Student: The target is a VRR-NUC domain-containing protein from the Terrabacteria group.

Target sequence: MCIYARIEKIGLLSILLSRKEYGMREKQIEQKLVQESRKSGGICPKFTSPGFAGMPDRLLLLPHGRMAFVELKAPGQKPRPLQAARHRLLRGLGFRVYVLDDEGQIEKIISEIGGDAL

Starting binder: NELSEEEKQRRILKLNIEFAEKIQALWKEFRKNAKTPKEKAEAIKRFLERFDKKREAAIARIREILAQ

The predicted pose of the binder on its target:
């Protein structure tokens, strides 16, 4: 095993996670969400709301008119206070709102929103 | 006419909620009658075209509010 490869795995992973890796990991989770949405017969378009901070990043649209808002976060990150306030407001209006910080959660979220395949 | 920042944010929030509600209804309508894979793909394509137009219109209204 190359010494460079071992050093790079330990040191660079730590640096990337502490500086810019958060943005790259969030993007990876987002891409997986979009892919899994399509596999489930849905789509996951960007919501995007310039000028109104704290709104969720995406809509998740599944068969039978099912919808949720999804806030994407890097692993272990929590919604900022303003985002949390927006999520509480949306949930109070009857919308589903998910905070997604782990691509392993995507199947569960889709199952909860989309109901059963049966 | 100048709007307070609070009034701007209230109007923008209302536009976002209206947009989300319209999108949910539109999605349900476009998907309800698509049965074959081809029909489902076409319904998604037509929905996304309408989604993009509605999103652009909502953003334009938001920018008008922000300019006030």
């Amino acid at each position: 095993m190359c010494i460079y490869a071992r050093i790079e795995k330990i040191g660079l992973l730590s640096i990337l996670l502490s500086r810019k890796e958060y943005g790259m990991r969030e993007k990876q989770i987002e891409q997986k969400l979009v892919q899994e949405s399509r596999k489930s017969g849905g789509i996951c378009p960007k919501f995007t709301s310039p000028g109104f901070a704290g709104m969720p990043d995406r809509l998740l649209l599944l068969p039978h008119g099912r919808m949720a808002f999804v806030e994407l976060k890097a692993p272990g990150q929590k919604p900022r206070p303003l985002q949390a306030a927006r999520h509480r407001l949306l949930r109070g209006l009857g919308f589903r709102v998910y905070v997604l910080d782990d691509e392993g959660q995507i199947e569960k979220i889709i199952s909860e929103i989309g109901g059963d395949a049966l | 006419n100048e709007l307070s920042e609070e009034e701007k944010q209230r109007r923008i929030l209302k536009l976002n909620i209206e947009f989300a509600e319209k999108i949910q209804a539109l999605w349900k309508e476009f998907r309800k009658n698509a049965k074959t894979p081809k029909e489902k793909a076409e319904a998604i394509k037509r929905f996304l075209e309408r989604f993009d137009k509605k999103r652009e219109a909502a953003i334009a209204r938001i920018r008008e509010i922000l300019a006030q």

All structures and binding outcomes here are computed, not measured.

What does the binder edit Lys40Arg do?

Tutor: Lys40, on the binder's second helix, has no lasting contact with the target. The edit is predicted to leave binding about the same. Arginine finds no steady partner either, and the starting design remains the incumbent.

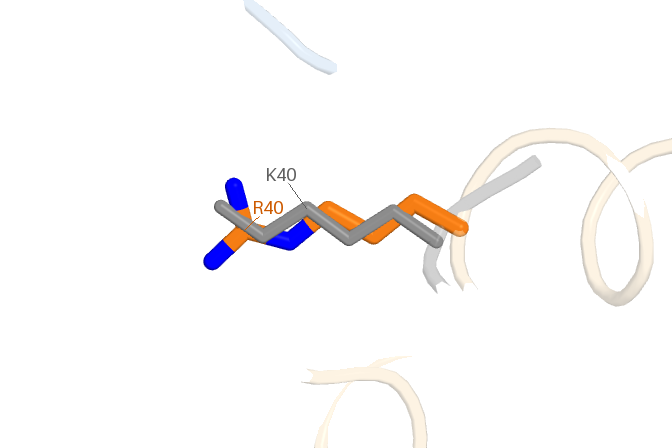
Lys40Arg, with the old side chain gray and the new one orange; target residues, blue in close-ups, are too distant to appear here. Here and below, any dashes link polar atoms that lie close in one sampled model; a bond that most other predictions lack is treated as absent in the text.

Student: What about Asn16Gly?

Tutor: Asn16, on the first helix, rests against target Phe47 and Met55 and hydrogen-bonds to target Ser49. Glycine is predicted to impair binding severely. No reliable bound arrangement emerges, probably because glycine removes the contacting side chain and loosens the helix.

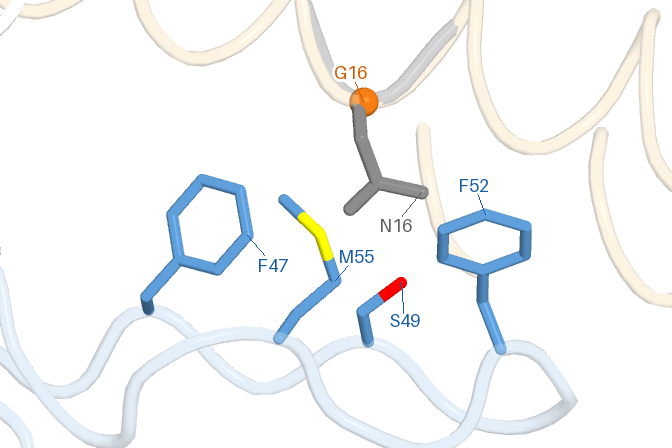
Asn16Gly beside target Phe47, Ser49, Phe52 and Met55.

Student: And Asn16Ala?

Tutor: Replacing the same asparagine with alanine is predicted to diminish binding greatly. The binder's placement is again uncertain. Alanine suits helices, so the missing amide seems a better explanation than flexibility alone.

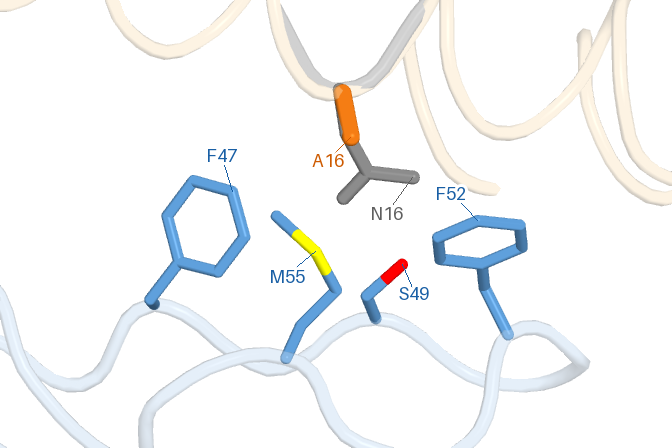
Asn16Ala with target Phe47, Ser49, Phe52 and Met55.

Student: How does Asn16Phe fare?

Tutor: It too is predicted to impair binding severely, leaving no dependable complex. The ring could suit its hydrophobic neighbors, but it cannot replace the hydrogen bond to target Ser49 and may crowd the site.

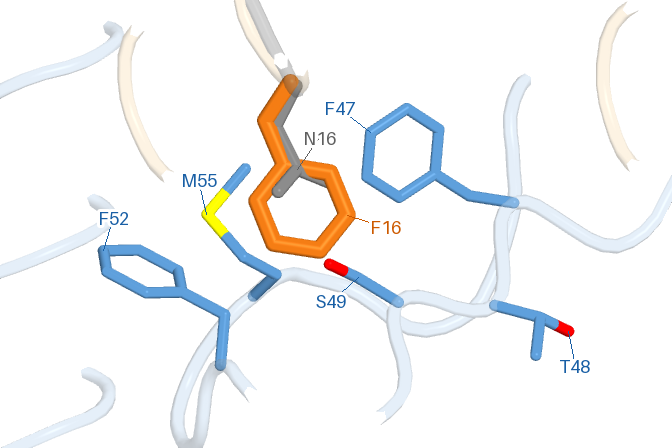
Asn16Phe among target Phe47, Thr48, Ser49, Phe52 and Met55.

Student: What happens with Phe47Met and Phe51Ile together?

Tutor: On the second helix, the binder's own Phe47 lies against target Ile43 and Leu61, while its Phe51 meets target Pro45. The pair is predicted to diminish binding sharply, with no clear docking position. Lost aromatic packing is plausible, though neither edit can be singled out.

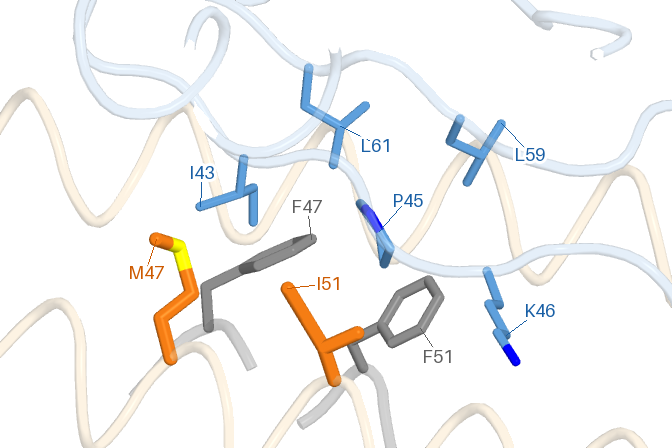
Phe47Met and Phe51Ile near target Ile43, Pro45, Leu59 and Leu61.

Student: And Phe47Ile with Leu66His?

Tutor: Binder Phe47 covers target Ile43 and Leu61, and Leu66, late in the second helix, only grazes target Gly51. This trial is predicted to impair binding greatly. The complex is uncertain; branched isoleucine may fill the ring's space poorly, but histidine could contribute too.

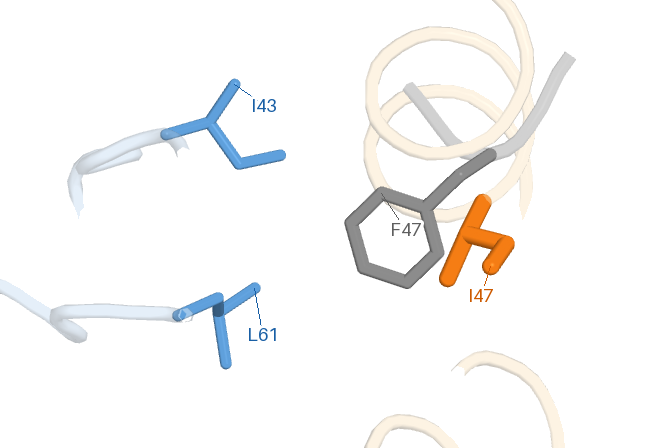
Phe47Ile beside target Ile43 and Leu61.

Student: What does Phe19Asn do?

Tutor: Phe19, on the first helix, presses against target Phe47. Asparagine is predicted to diminish binding severely, and the binder has no convincing placement. A small polar group probably cannot substitute for contact between aromatic rings.

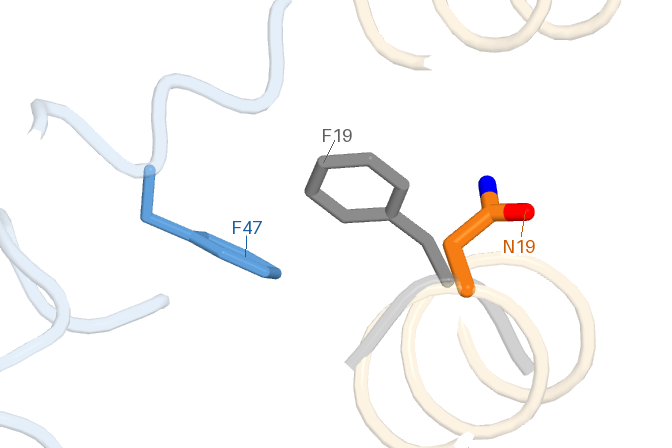
Phe19Asn next to target Phe47.

Student: How about Asn16Tyr with Leu66Thr?

Tutor: Asn16 touches target Phe47, Ser49 and Met55, and Leu66 brushes target Gly51. Together the edits are predicted to impair binding. Tyr16 contacts target Phe47, Phe52, Met55 and Phe69 but lacks the Ser49 hydrogen bond, and Thr66 has no steady partner. Target Phe52 gains binder Ile62 but loses Gln9 and Leu13, while binder Ile59 leaves target Pro50. The ring may disturb the surrounding fit, although its effect is not isolated.

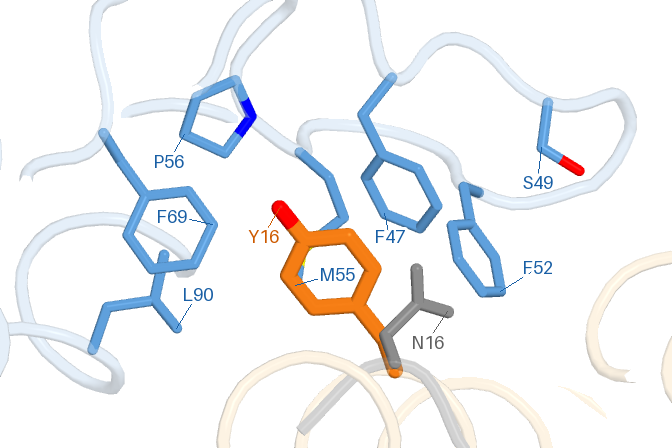
Asn16Tyr among target Phe47, Ser49, Phe52, Met55 and Phe69.

Student: What about Arg31Met with Arg63Tyr?

Tutor: Arg31, on the first helix, hydrogen-bonds to the backbone of target Gly41; Arg63, on the second, has no lasting target contact. The combination is predicted to improve binding and becomes the incumbent. Met31 gives up that bond, but Tyr63 and its neighbor Ile62 now lie against target Pro50. Aromatic rings pack well on proline, which may explain the gain, though neither edit appears alone.

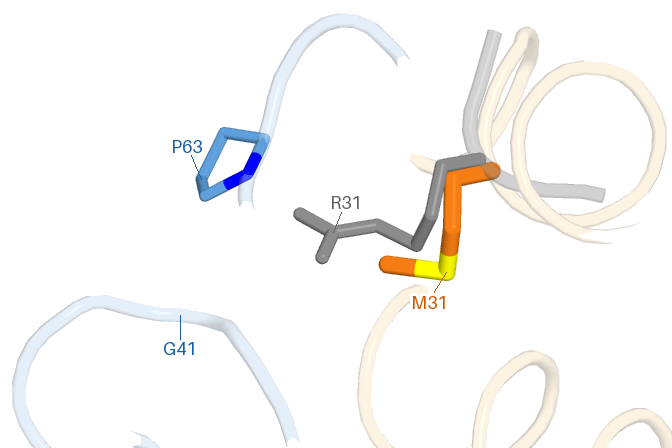
Arg31Met near target Gly41 and Pro63.

Student: What does Lys28Ile do to this incumbent?

Tutor: Lys28, on the first helix, leans on target Gly65. Isoleucine is predicted to diminish binding greatly. It still touches Gly65, but binder Ala20 loses target Phe69 and binder Ile62 loses target Pro50. The binder may shift, though the local contact does not explain so large an effect.

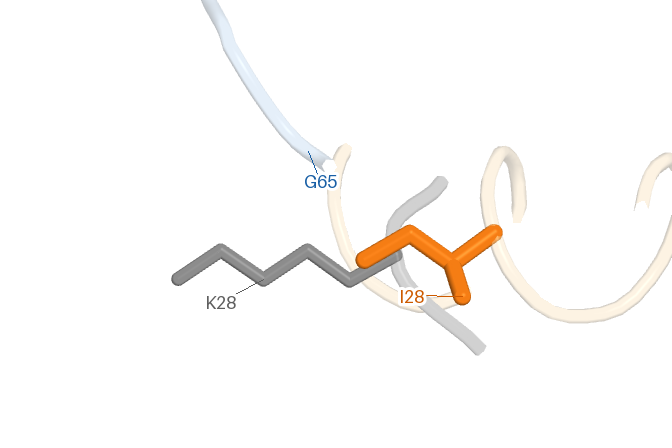
Lys28Ile beside target Gly65.

Student: And Phe51Trp with Leu66Tyr?

Tutor: In the incumbent, Phe51 sits on target Pro45 and Leu66 on target Gly51. Enlarging both is predicted to impair binding severely. No trustworthy complex results, perhaps because one or both rings are too bulky.

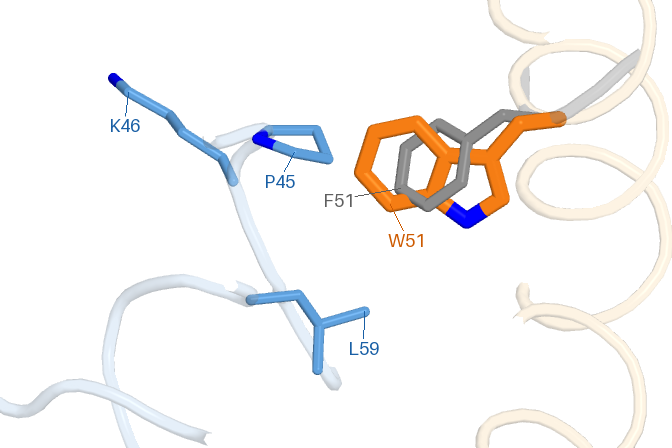
Phe51Trp with target Pro45, Lys46 and Leu59.

Student: How does Trp27Tyr turn out?

Tutor: Trp27, on the first helix, nestles among target Gly42, Ile43, Leu61, Leu62 and Gly65, hydrogen-bonding to the Leu62 backbone. Tyrosine is predicted to diminish binding sharply. It keeps Ile43, Leu61 and Leu62, loses Gly42 and Gly65, and bonds to the target's Gly41 backbone instead. Tryptophan's broader ring and the position of its NH probably fit better.

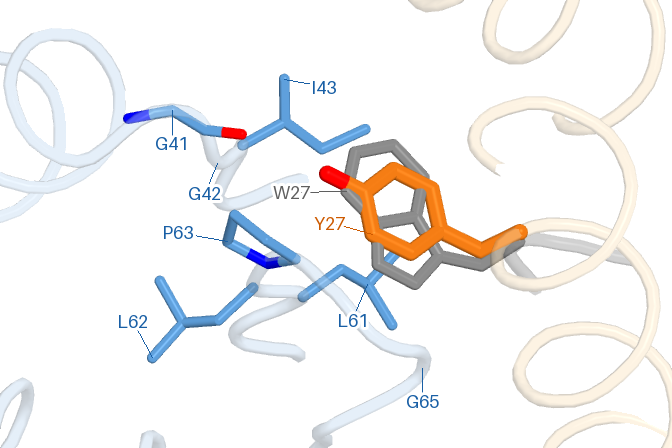
Trp27Tyr among target Gly41, Gly42, Ile43, Leu61, Leu62 and Gly65.

Student: What about Arg55Gln?

Tutor: Arg55, on the second helix, only skims target Lys46. The edit is predicted to boost binding and joins the incumbent. Gln55 hydrogen-bonds to the backbones of target Lys46 and Thr48 and rests against Thr48, while binder Phe51 gains target Leu59. The shorter, neutral amide can both donate and accept hydrogen bonds, which likely suits this exposed loop backbone.

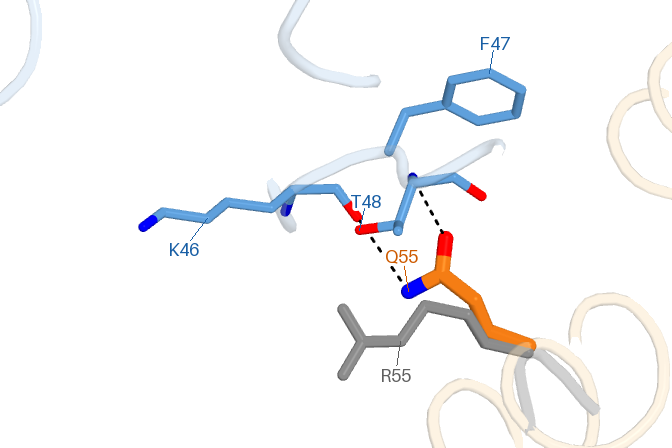
Arg55Gln beside target Lys46, Phe47 and Thr48.

Student: And Asn16Ser with Ile44Trp?

Tutor: Asn16 contacts target Phe47, Ser49 and Met55, while Ile44, on the second helix, meets target Ile43. These edits are predicted to impair binding greatly, leaving the docking uncertain. Serine may be too short to replace asparagine, or tryptophan too large; the trial cannot separate them.

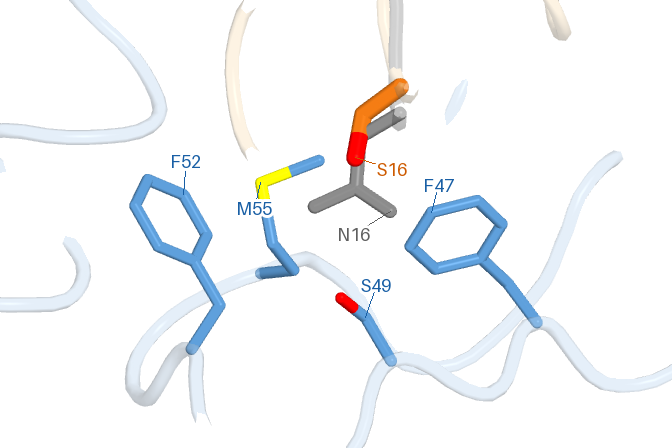
Asn16Ser near target Phe47, Ser49, Phe52 and Met55.

Student: What does Gln9Met do?

Tutor: Gln9, early in the first helix, touches target Phe52 and hydrogen-bonds to the target's Gly51 backbone. Predicted binding is essentially unchanged, so the incumbent stays. Methionine keeps the Phe52 contact without the bond, suggesting that the bond adds little.

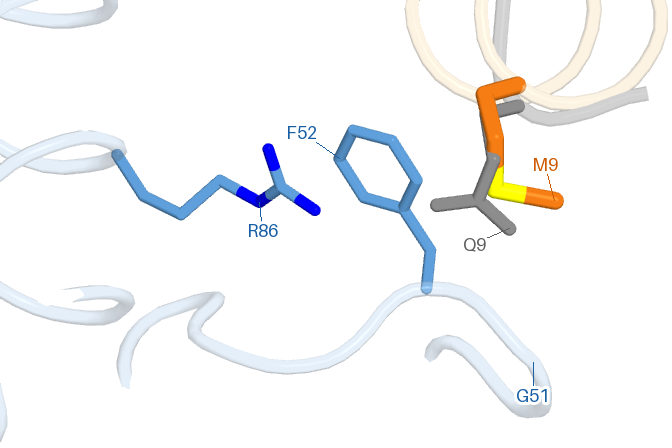
Gln9Met with target Gly51, Phe52 and Arg86.

Student: How about Leu13Met with Gln55Glu?

Tutor: Leu13, on the first helix, contacts target Phe52 and Leu89, and Gln55 bonds to the backbone of target Lys46 and Thr48. The pair is predicted to diminish binding severely. The binder docks differently: Met13 grazes target Arg6, while Glu55 touches target Ile3 and Tyr4, hydrogen-bonds to Tyr4 and forms a salt bridge with Lys20. Glutamate lacks the amide's donor, which may undermine the original fit, but Met13 could share responsibility.

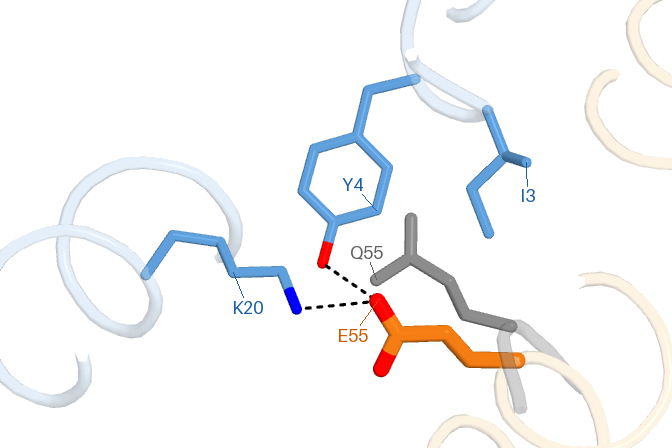
Gln55Glu with target Ile3, Tyr4 and Lys20.

Student: And Ile59Gln?

Tutor: Ile59, on the second helix, lies against target Thr48 and Pro50. Glutamine is predicted to make little difference to binding and is not kept. It retains Pro50 and bonds to the Thr48 backbone, while binder Gln9 gains a hydrogen bond to target Arg86. These bonds may merely repay the cost of taking polar groups out of water.

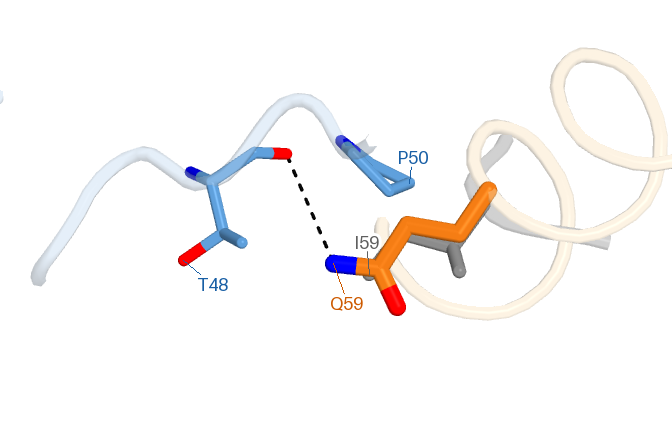
Ile59Gln beside target Thr48 and Pro50.

Student: What happens with Gln24Phe?

Tutor: Gln24, on the first helix, hydrogen-bonds to the backbone of target Gly65 and touches target Met67. Phenylalanine is predicted to impair binding greatly. No reliable placement remains, probably because the ring adds bulk and cannot make that bond.

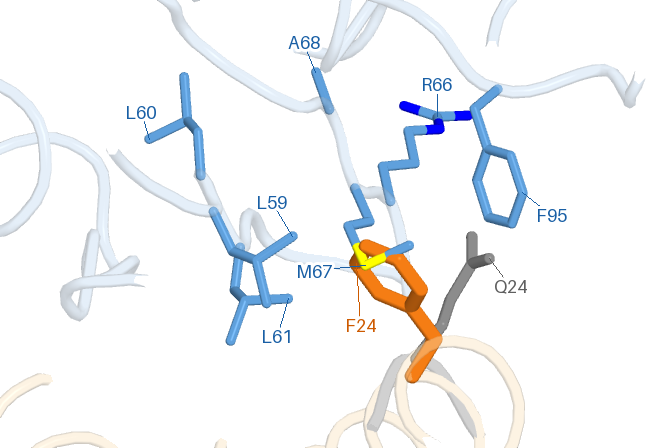
Gln24Phe near target Leu59, Leu61, Met67 and Phe95.

Student: Which design is best overall?

Tutor: The incumbent carrying Arg31Met, Arg55Gln and Arg63Tyr, a set predicted to improve binding greatly over the start, with a confidently modelled interface.

Final binder: NELSEEEKQRRILKLNIEFAEKIQALWKEFMKNAKTPKEKAEAIKRFLERFDKKQEAAIARIYEILAQ

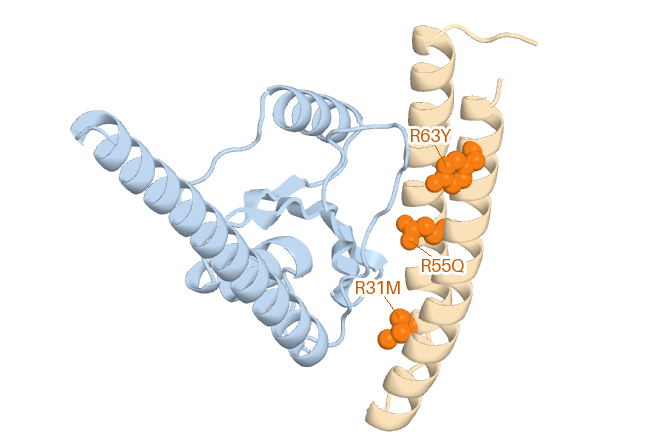
The final complex, with the target pale blue, the binder pale orange and side chains that differ from the start as orange spheres.

Student: What does this target want from a binder?

Tutor: The predictions favor close hydrophobic packing with a few well-placed amides. On the binder's first helix, that means Asn16 for target Ser49, an aromatic Phe19 for target Phe47, Gln24 for the target's Gly65 backbone, and Trp27 for the surface around target Ile43 and Leu62. Lysine is preferred to isoleucine at binder position 28.

On the second helix, they favor a neutral Gln55 against the backbone of target Lys46 and Thr48. Paired edits also support, less directly, keeping binder Phe47 and Phe51 and placing Tyr63 on target Pro50. Binder positions 9, 40 and 59 tolerate the replacements tried.

The predictions argue against shrinking the interface aromatics, swapping Asn16 for smaller or aromatic residues, or putting a ring at position 24, and possibly against an acid at 55. An added hydrogen bond or a larger side chain does not by itself improve predicted binding.